Side-chain swaps in a minibinder against TolA

The binder covers a surface of Escherichia coli TolA, a cell envelope integrity protein, made up of a strand edge and the neighbouring helices. The binder has 71 residues, and its first strand pairs with that edge. All structures and effects here come from computation, not experiment.

Target sequence: CMVKLKNIIKILLIISTPAMAINNAKVITHKDIGKDINNYAKKIKESIEINMEDTAKYRGKTCTIRIKIRENGSLIYAREEGGNRELCKSAIKAIKKSELPEPPSKEVYEVFKNAPLDFKP

Starting binder: QSDLNIIIRLEFSPKEFKKNRETVKSLFDEYYESHPEVSEDEREEYFDKAAKNGVTFLIDSDGELSFEILQ

Co-folded model of the target and the binder:
């Protein structure tokens, strides 16, 4: 665990005994925020991918769409930021048809609440 | 349609870094799990540069995480 203890010596004392510290030694719950973010990203992609149409038609084109979502994952908007116009229209249509999953935590929501997506069929 | 590549960019300006320090740390740690060759000195340097300049993490269609420190 690489928690804030990189300069704290007491990590080494956990090896042989369960903590009995009267001073309420903190049990640092290892948060896997990064894994949650990666998993949520995959779910967003999967939700959008199933609604994409004619992707082979746009092979080699690119598009960037910025999405904004609520805490429950629902879409506030999808906005083209650049790229091939036709692909971007297709991507926005797919995003609007998607039921984006709810973020698993507030920390994950904060990361994805306003995020650019690059489409590269 | 399975050939569609969607890349998600997670942007952390210096202000967003400060607000989300623990999250950014966790993302770097996730990256280092698959990149154990990155030394502790390099990890600290990347974190300091990200705090100063900002950082963008990218997650590709294969779930691979990478980052780019802003200039």
């Amino acid at each position: 665990c690489m928690v804030k203890l990189k300069n704290i010596i007491k990590i080494l004392l956990i090896i042989s005994t369960p903590a009995m510290a009267i001073n309420n030694a903190k049990v640092i719950t290892h948060k896997d925020i990064g894994k949650d973010i990666n998993n949520y990203a995959k779910k967003i992609k999967e939700s959008i991918e199933i609604n994409m149409e004619d992707t082979a038609k746009y092979r080699g084109k690119t598009c960037t769409i910025r999405i904004k979502i609520r805490e429950n994952g629902s879409l506030i908007y999808a906005r083209e930021e650049g790229g091939n116009r036709e692909l971007c229209k297709s991507a926005i249509k797919a995003i609007k048809k998607s039921e984006l999953p709810e973020p698993p935590s507030k920390e994950v929501y904060e990361v994805f609440k306003n995020a650019p997506l690059d489409f590269k069929p | 349609q399975s050939d569609l590549n969607i890349i998600i960019r997670l942007e952390f300006s210096p202000k967003e870094f400060k607000k989300n320090r623990e999250t950014v740390k966790s993302l770097f740690d996730e990256y280092y799990e698959s990149h154990p060759e990155v030394s502790e000195d390099e990890r600290e340097e990347y974190f300091d540069k990200a705090a100063k300049n900002g950082v963008t993490f990218l997650i590709d269609s294969d779930g691979e995480l990478s980052f780019e420190i802003l200039q």

Every swap is in the binder. Each mutant is built on and compared with the reference, the best design so far.

1. Q: Would Asp3 to Glu, Asn5 to Trp, Ile7 to Asn and Thr23 to Tyr compromise the binder's hold? A: Yes, severely, the predictions say. Positions 5 and 7 keep their backbone hydrogen bonds, but Asn7 lacks isoleucine's packing against target Lys120. Glu3 only grazes the target, while Tyr23 adds contact with target Glu107. Intact strand pairing appears insufficient, though no single swap can be blamed.

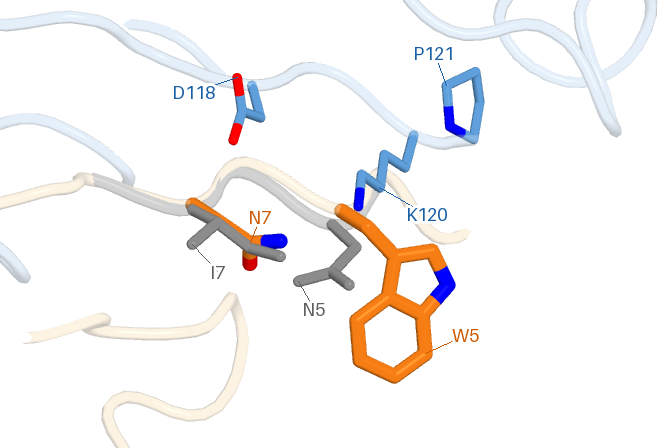
Asn5 to Trp and Ile7 to Asn near target Asp118, Lys120 and Pro121, with old side chains gray, new ones orange and target residues blue. Only one of the repeated predictions is pictured each time, with dashes for its possible hydrogen bonds; a bond that most other predictions lack is treated as absent in the text.

2. Q: True or false: Gln1 to Asn, Asn5 to Asp, Lys25 to Arg and Asp41 to Glu would cost some binding. A: False; predicted binding is retained. Asp5 stops packing on target Lys120 but keeps the backbone bond. Arg25 just brushes target His30, and positions 1 and 41 make no lasting contact. The reference stays.

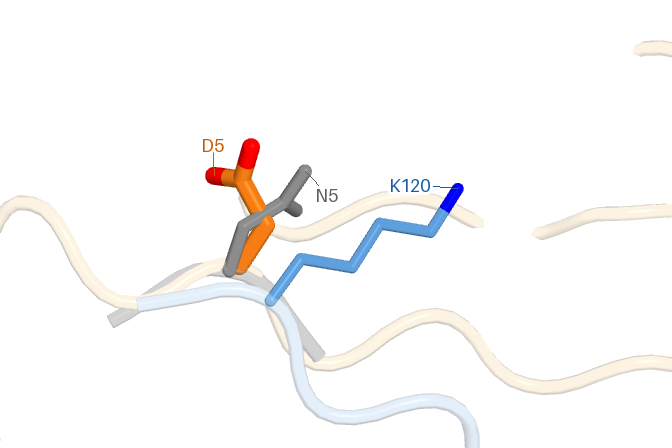
Asn5 to Asp beside target Lys120.

3. Q: Were the binder to carry Gln1 to Asn and Asn20 to His, how would it fare? A: Likely better than the reference. Position 1, previously free, now packs on target Glu49 and hydrogen-bonds to its backbone. His20 rests against target Glu110, which asparagine hardly reached. Asn1 brought no evident gain in mutant 2, so His20 may matter more. Both swaps are carried forward.

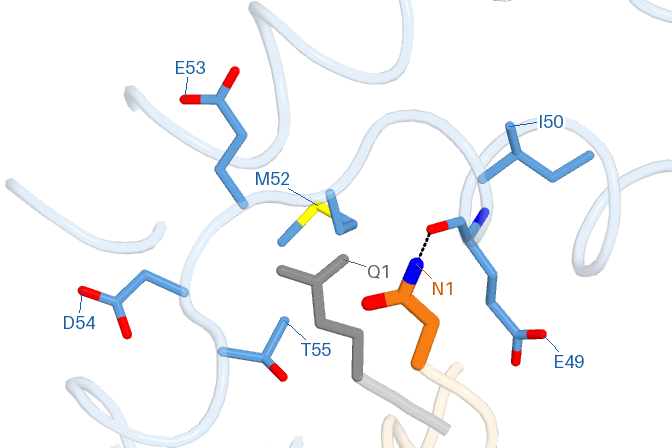
Gln1 to Asn near target Glu49, Met52 and Thr55.

4. Q: Would Asn5 to Trp, Ile6 to Tyr, Leu10 to Phe and Phe12 to Lys disrupt binding? A: Yes, predicted binding falls sharply. Trp5 keeps asparagine's contacts, but Tyr6 trades packing on target Ile48 and Phe119 for other contacts, including hydrogen bonds to the helix backbone. Phe10 loses target Phe112, and Lys12 loses target Val111. Poorer nonpolar packing along the strand is a plausible cause.

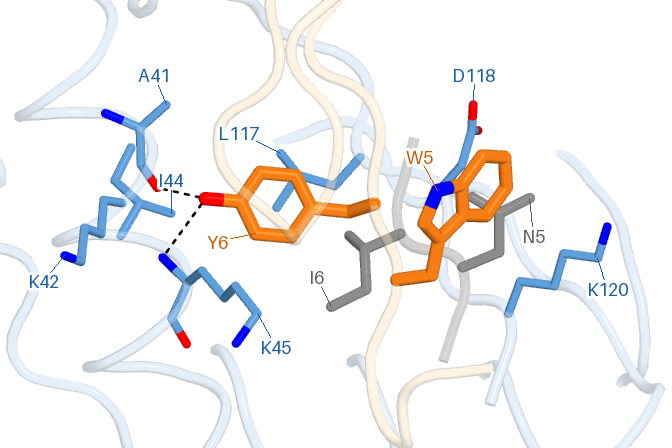
Ile6 to Tyr and Asn5 to Trp near target Ala41, Lys45, Leu117 and Lys120.

5. Q: Would Ser2 to Pro, Asp3 to Gly, Asn5 to Asp and Leu65 to Ile compromise the hold? A: Unlikely; it would probably tighten. Pro2, Gly3 and Ile65 make only glancing new contacts, and Asp5 keeps just its backbone bond to target Lys120. The contacts do not explain the gain, although proline and glycine may help shape the binder's opening loop. All four swaps join the reference.

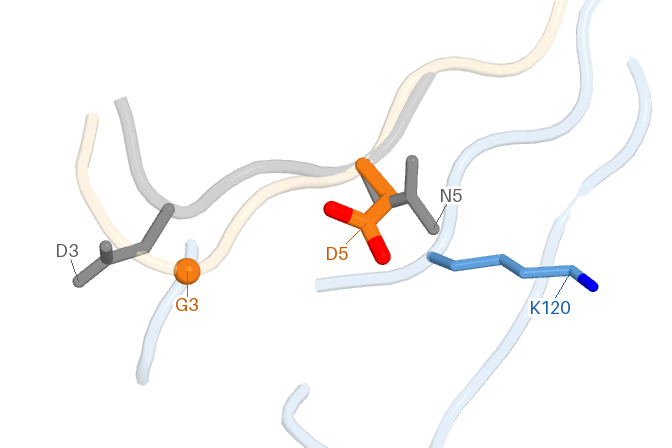
Asn5 to Asp and Asp3 to Gly near target Lys120.

6. Q: True or false: Asp5 to Asn and Asn53 to Arg would cost some binding. A: False; computed binding holds about level. Asn5 restores packing on target Lys120, and position 53 stays clear of the target. With mutant 2, this suggests that either small polar residue serves at position 5. The reference keeps Asp5.

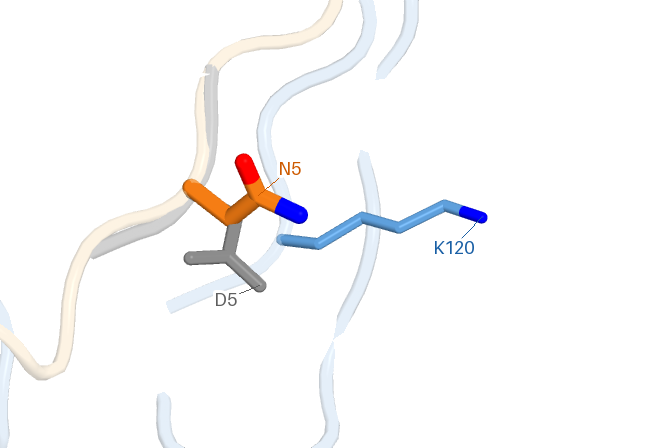
Asp5 to Asn beside target Lys120.

7. Q: With Ile6 to Gln and Ile59 to Arg, how would the binder fare? A: Likely far worse than the reference. In the reference, Ile6 sits against target Lys45, Ile48 and Phe119, and Ile59 against target Asn38 and Ala41. Polar replacements would presumably be costly to bury there, but the mutant cannot be placed reliably on the target, so its contacts are unknown.

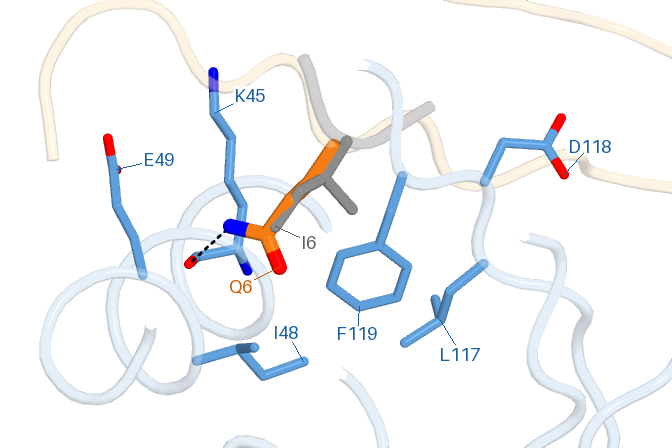
Ile6 to Gln with target Lys45, Ile48 and Phe119.

8. Q: Would His20 to Asn and Glu30 to Ala disrupt binding? A: Yes, heavily, as modelled. Both lie in the binder's first helix. Asn20 gives up packing on target Glu110, while Ala30 loses packing on target Gly34 and Lys35 and the salt bridge to that lysine. The binder shifts, and its Glu33 also parts from target Lys35. These helix contacts may help hold it in position.

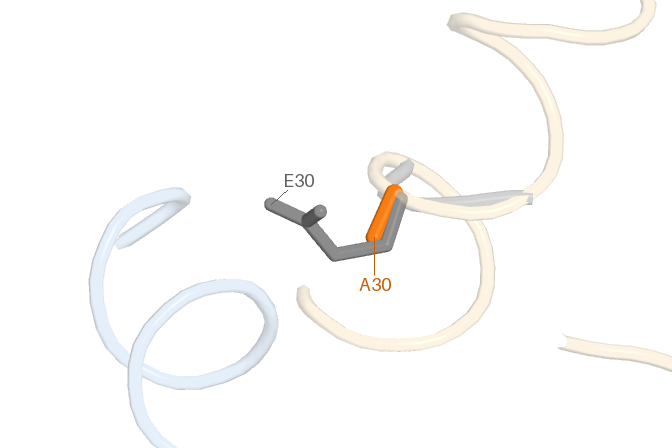
Glu30 to Ala, with the old binder laid onto the new pose and no target residue close enough to draw.

9. Q: Would Ser26 to Asn, Leu27 to His, Ile59 to Met and Ile65 to Leu compromise the hold? A: Yes, likely by a wide margin. Asn26 still bonds to target His30 but loses serine's bond to the backbone of target Gly34 and its packing on target Ile33. His27 sets a polar ring against target Ile37. Met59 gains contact with that isoleucine, and Leu65 drifts clear. The binder's helix may fit less snugly.

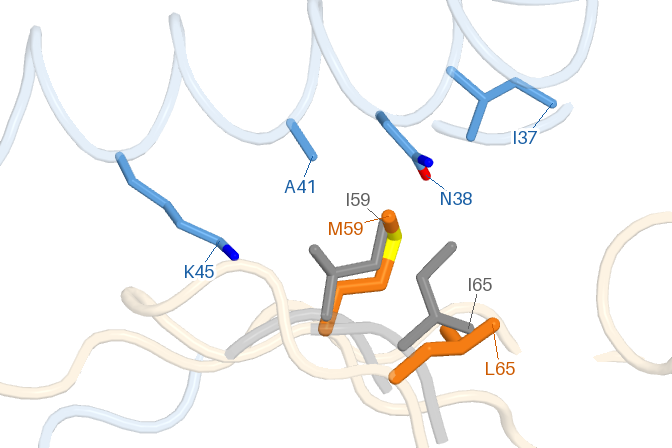
Ile59 to Met and Ile65 to Leu near target Ile37, Asn38, Ala41 and Lys45.

10. Q: True or false: Leu27 to Phe and Ser61 to Asn would cost some binding. A: True, predicted binding drops. Phe27 keeps target Ile37 and reaches target Gly34, while binder Glu30 loses its contact with that glycine. Asn61 adds a hydrogen bond to target Glu49. The larger ring may crowd the two helices, though its effect is not isolated.

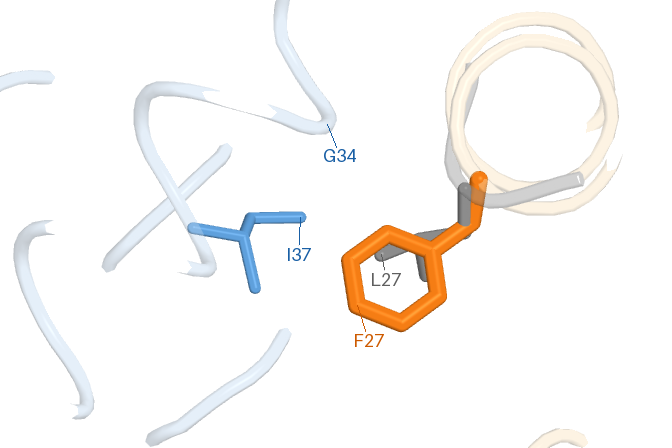
Leu27 to Phe beside target Gly34 and Ile37.

11. Q: Were the binder to carry Asn1 to Ser and Ile6 to Asn, how would it fare? A: Likely much worse than the reference. Ser1 bonds to target Glu49 but no longer packs on target Met52 and Thr55. Asn6 keeps target Lys45 and Phe119 yet loses target Ile48. An amide is probably a poor filler for this largely nonpolar hollow.

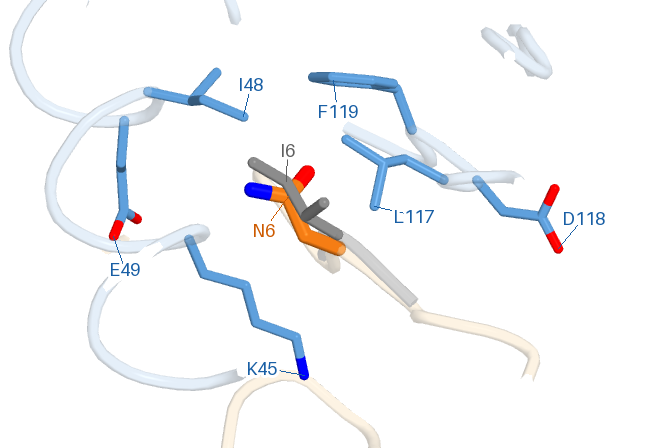
Ile6 to Asn among target Lys45, Ile48 and Phe119.

12. Q: Would Ile6 to Thr, Ile7 to Leu, Asp60 to Asn and Ile65 to Tyr disrupt binding? A: Yes, the computed loss is large. Thr6 gains a hydrogen bond to target Glu49 but loses target Ile48, and Leu7 stops packing on target Lys120. Asn60 keeps its backbone bond to target Lys45, while Tyr65 gains contacts with target Gly34 and Asn38. The new polar bonds apparently cannot replace the lost packing.

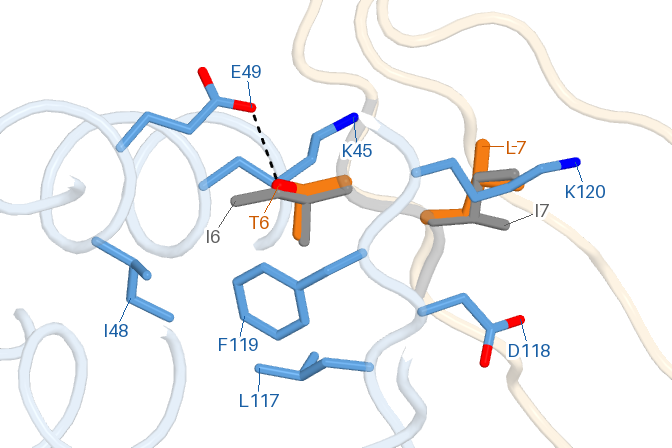
Ile6 to Thr and Ile7 to Leu near target Ile48, Glu49, Phe119 and Lys120.

13. Q: Would Gly3 to Lys, Leu4 to Arg, Glu22 to Arg and Ser26 to Asn compromise the hold? A: Yes, it would probably loosen greatly. Arg4 exchanges leucine's packing on target Met52 and Pro121 for a hydrogen bond to target Thr55. Asn26 loses serine's bonds to the backbone of target His30 and Gly34. Lys3 and Arg22 make only faint contact, so positions 4 and 26 are the likelier causes.

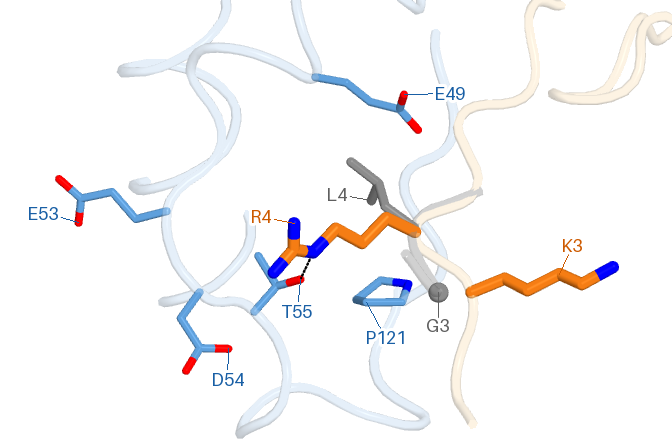
Leu4 to Arg and Gly3 to Lys near target Glu49, Thr55 and Pro121, with the old binder laid onto the new pose.

14. Q: True or false: Ile6 to Met, Leu27 to Ala, Glu33 to Ala and Ser61 to Asn would cost some binding. A: True, some predicted binding is lost. Met6 keeps isoleucine's partners and adds target Leu117, and Asn61 packs on target Lys45. However, Ala27 no longer reaches target Ile37, and binder positions 30 and 33 both lose their salt bridges to target Lys35. The cost may lie mainly in the helix.

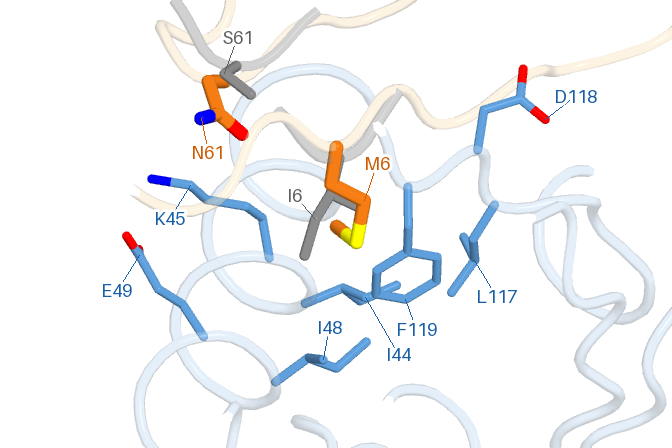
Ile6 to Met and Ser61 to Asn near target Lys45, Ile48, Leu117 and Phe119.

15. Q: With Ile8 to Thr and Lys15 to Glu, how would the binder fare? A: Likely on par with the reference. Thr8 keeps target Phe112 and Leu117 but gives up target Ala41, Ile44 and Lys45, and position 15 stays off the interface. Small gains nearby, such as binder Arg9 packing on target Asp118, might compensate. Neither swap is kept.

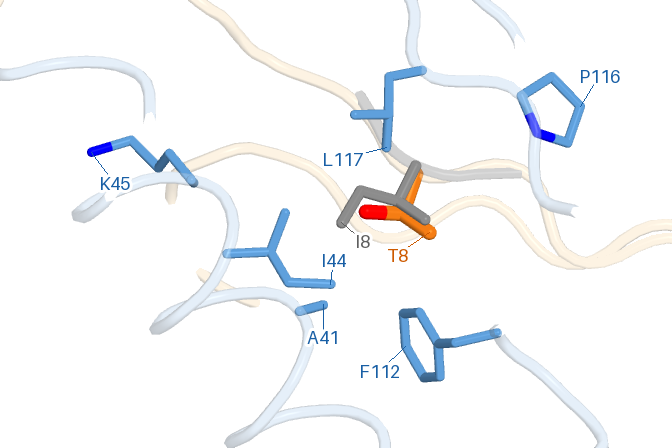
Ile8 to Thr among target Ala41, Ile44, Lys45, Phe112 and Leu117.

16. Q: Would Leu4 to Glu and Glu11 to Gly disrupt binding? A: Yes, predicted binding is much weaker. Glu4 leaves target Met52 and only skims target Pro121, and its charge probably suits this nonpolar patch poorly. Gly11 loses the salt bridge to target Arg66 and packing on target Pro116, and glycine may also loosen the strand.

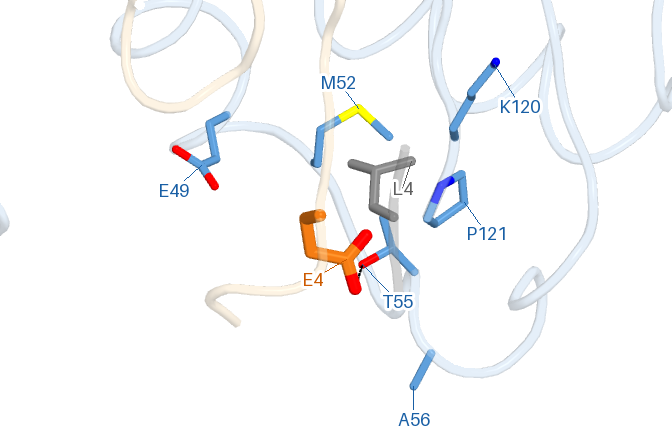
Leu4 to Glu near target Glu49, Met52, Thr55 and Pro121.

17. Q: Would Pro2 to Ser, His20 to Asn, Leu27 to Ile and Lys49 to Glu compromise the hold? A: Yes, it would likely weaken. Ile27 still packs on target Ile37, and binder position 49 makes no contact. Ser2 loses a light touch on target Thr55, and Asn20 loses target Glu110. This fits a useful role for His20 without isolating it.

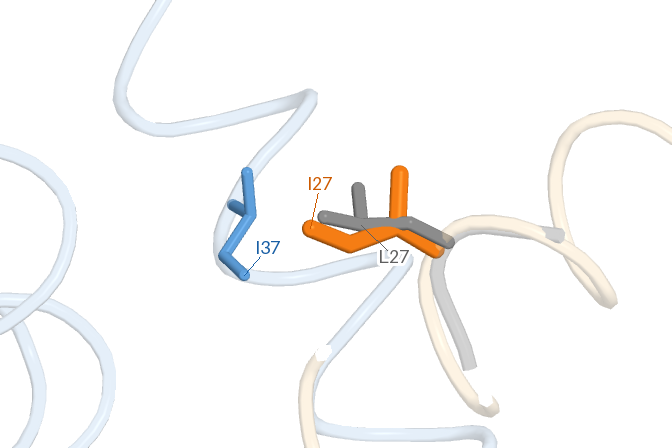
Leu27 to Ile beside target Ile37.

18. Q: True or false: Glu33 to Asp and Gly63 to Pro would cost some binding. A: False; modelled binding is about unchanged. Asp33 preserves the salt bridge to target Lys35, so the shorter acid seems sufficient. Pro63 loses glycine's backbone bond to target Asn38, but binder Glu30 now bonds to that residue, perhaps making up for it. The reference stays.

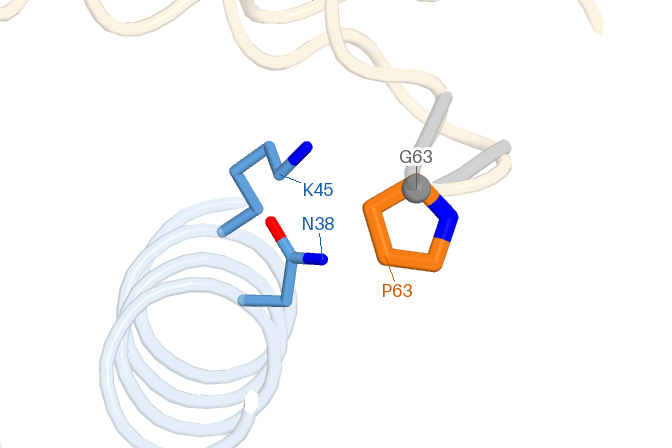
Gly63 to Pro near target Asn38 and Lys45.

The best design is mutant 5, which is predicted to bind far better than the start, with a confidently modelled interface. It carries Gln1 to Asn, Ser2 to Pro, Asp3 to Gly, Asn5 to Asp, Asn20 to His and Leu65 to Ile.

Final binder: NPGLDIIIRLEFSPKEFKKHRETVKSLFDEYYESHPEVSEDEREEYFDKAAKNGVTFLIDSDGEISFEILQ

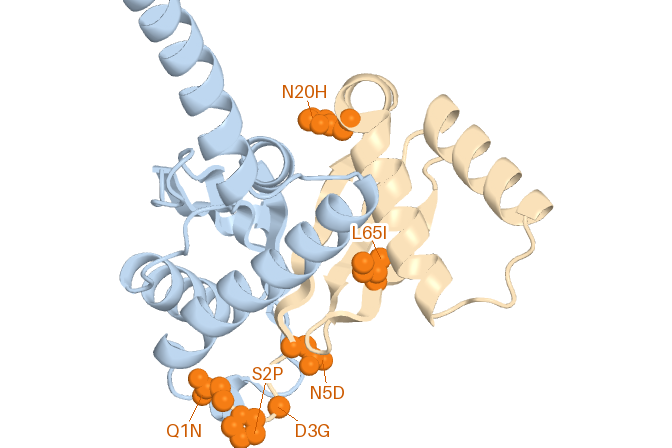
The final complex, with the target pale blue, the binder pale orange and side chains that differ from the start as orange spheres.

What does TolA want from a binder? Every mutant combines swaps, so these preferences are inferred. The predictions favor a strand whose positions 5, 7 and 9 pair with the backbone of target Lys120, Asp118 and Pro116. They favor nonpolar side chains around it: Leu4 on target Met52 and Pro121, Ile6 on target Ile48 and Phe119, Ile7 on target Lys120, Leu10 and Phe12 on target Val111, and Ile59 on target Ala41. Position 5 accepts Asn or Asp, and position 8 tolerates Thr.

Elsewhere they favor Glu11 facing target Arg66, His20 on target Glu110, a small Ser26 against the target helix, Leu27 on target Ile37, and acids at 30 and 33 facing target Lys35. They weigh against charge at position 4, polar or aromatic residues at 6, and removing those acids or trading nonpolar packing for extra hydrogen bonds.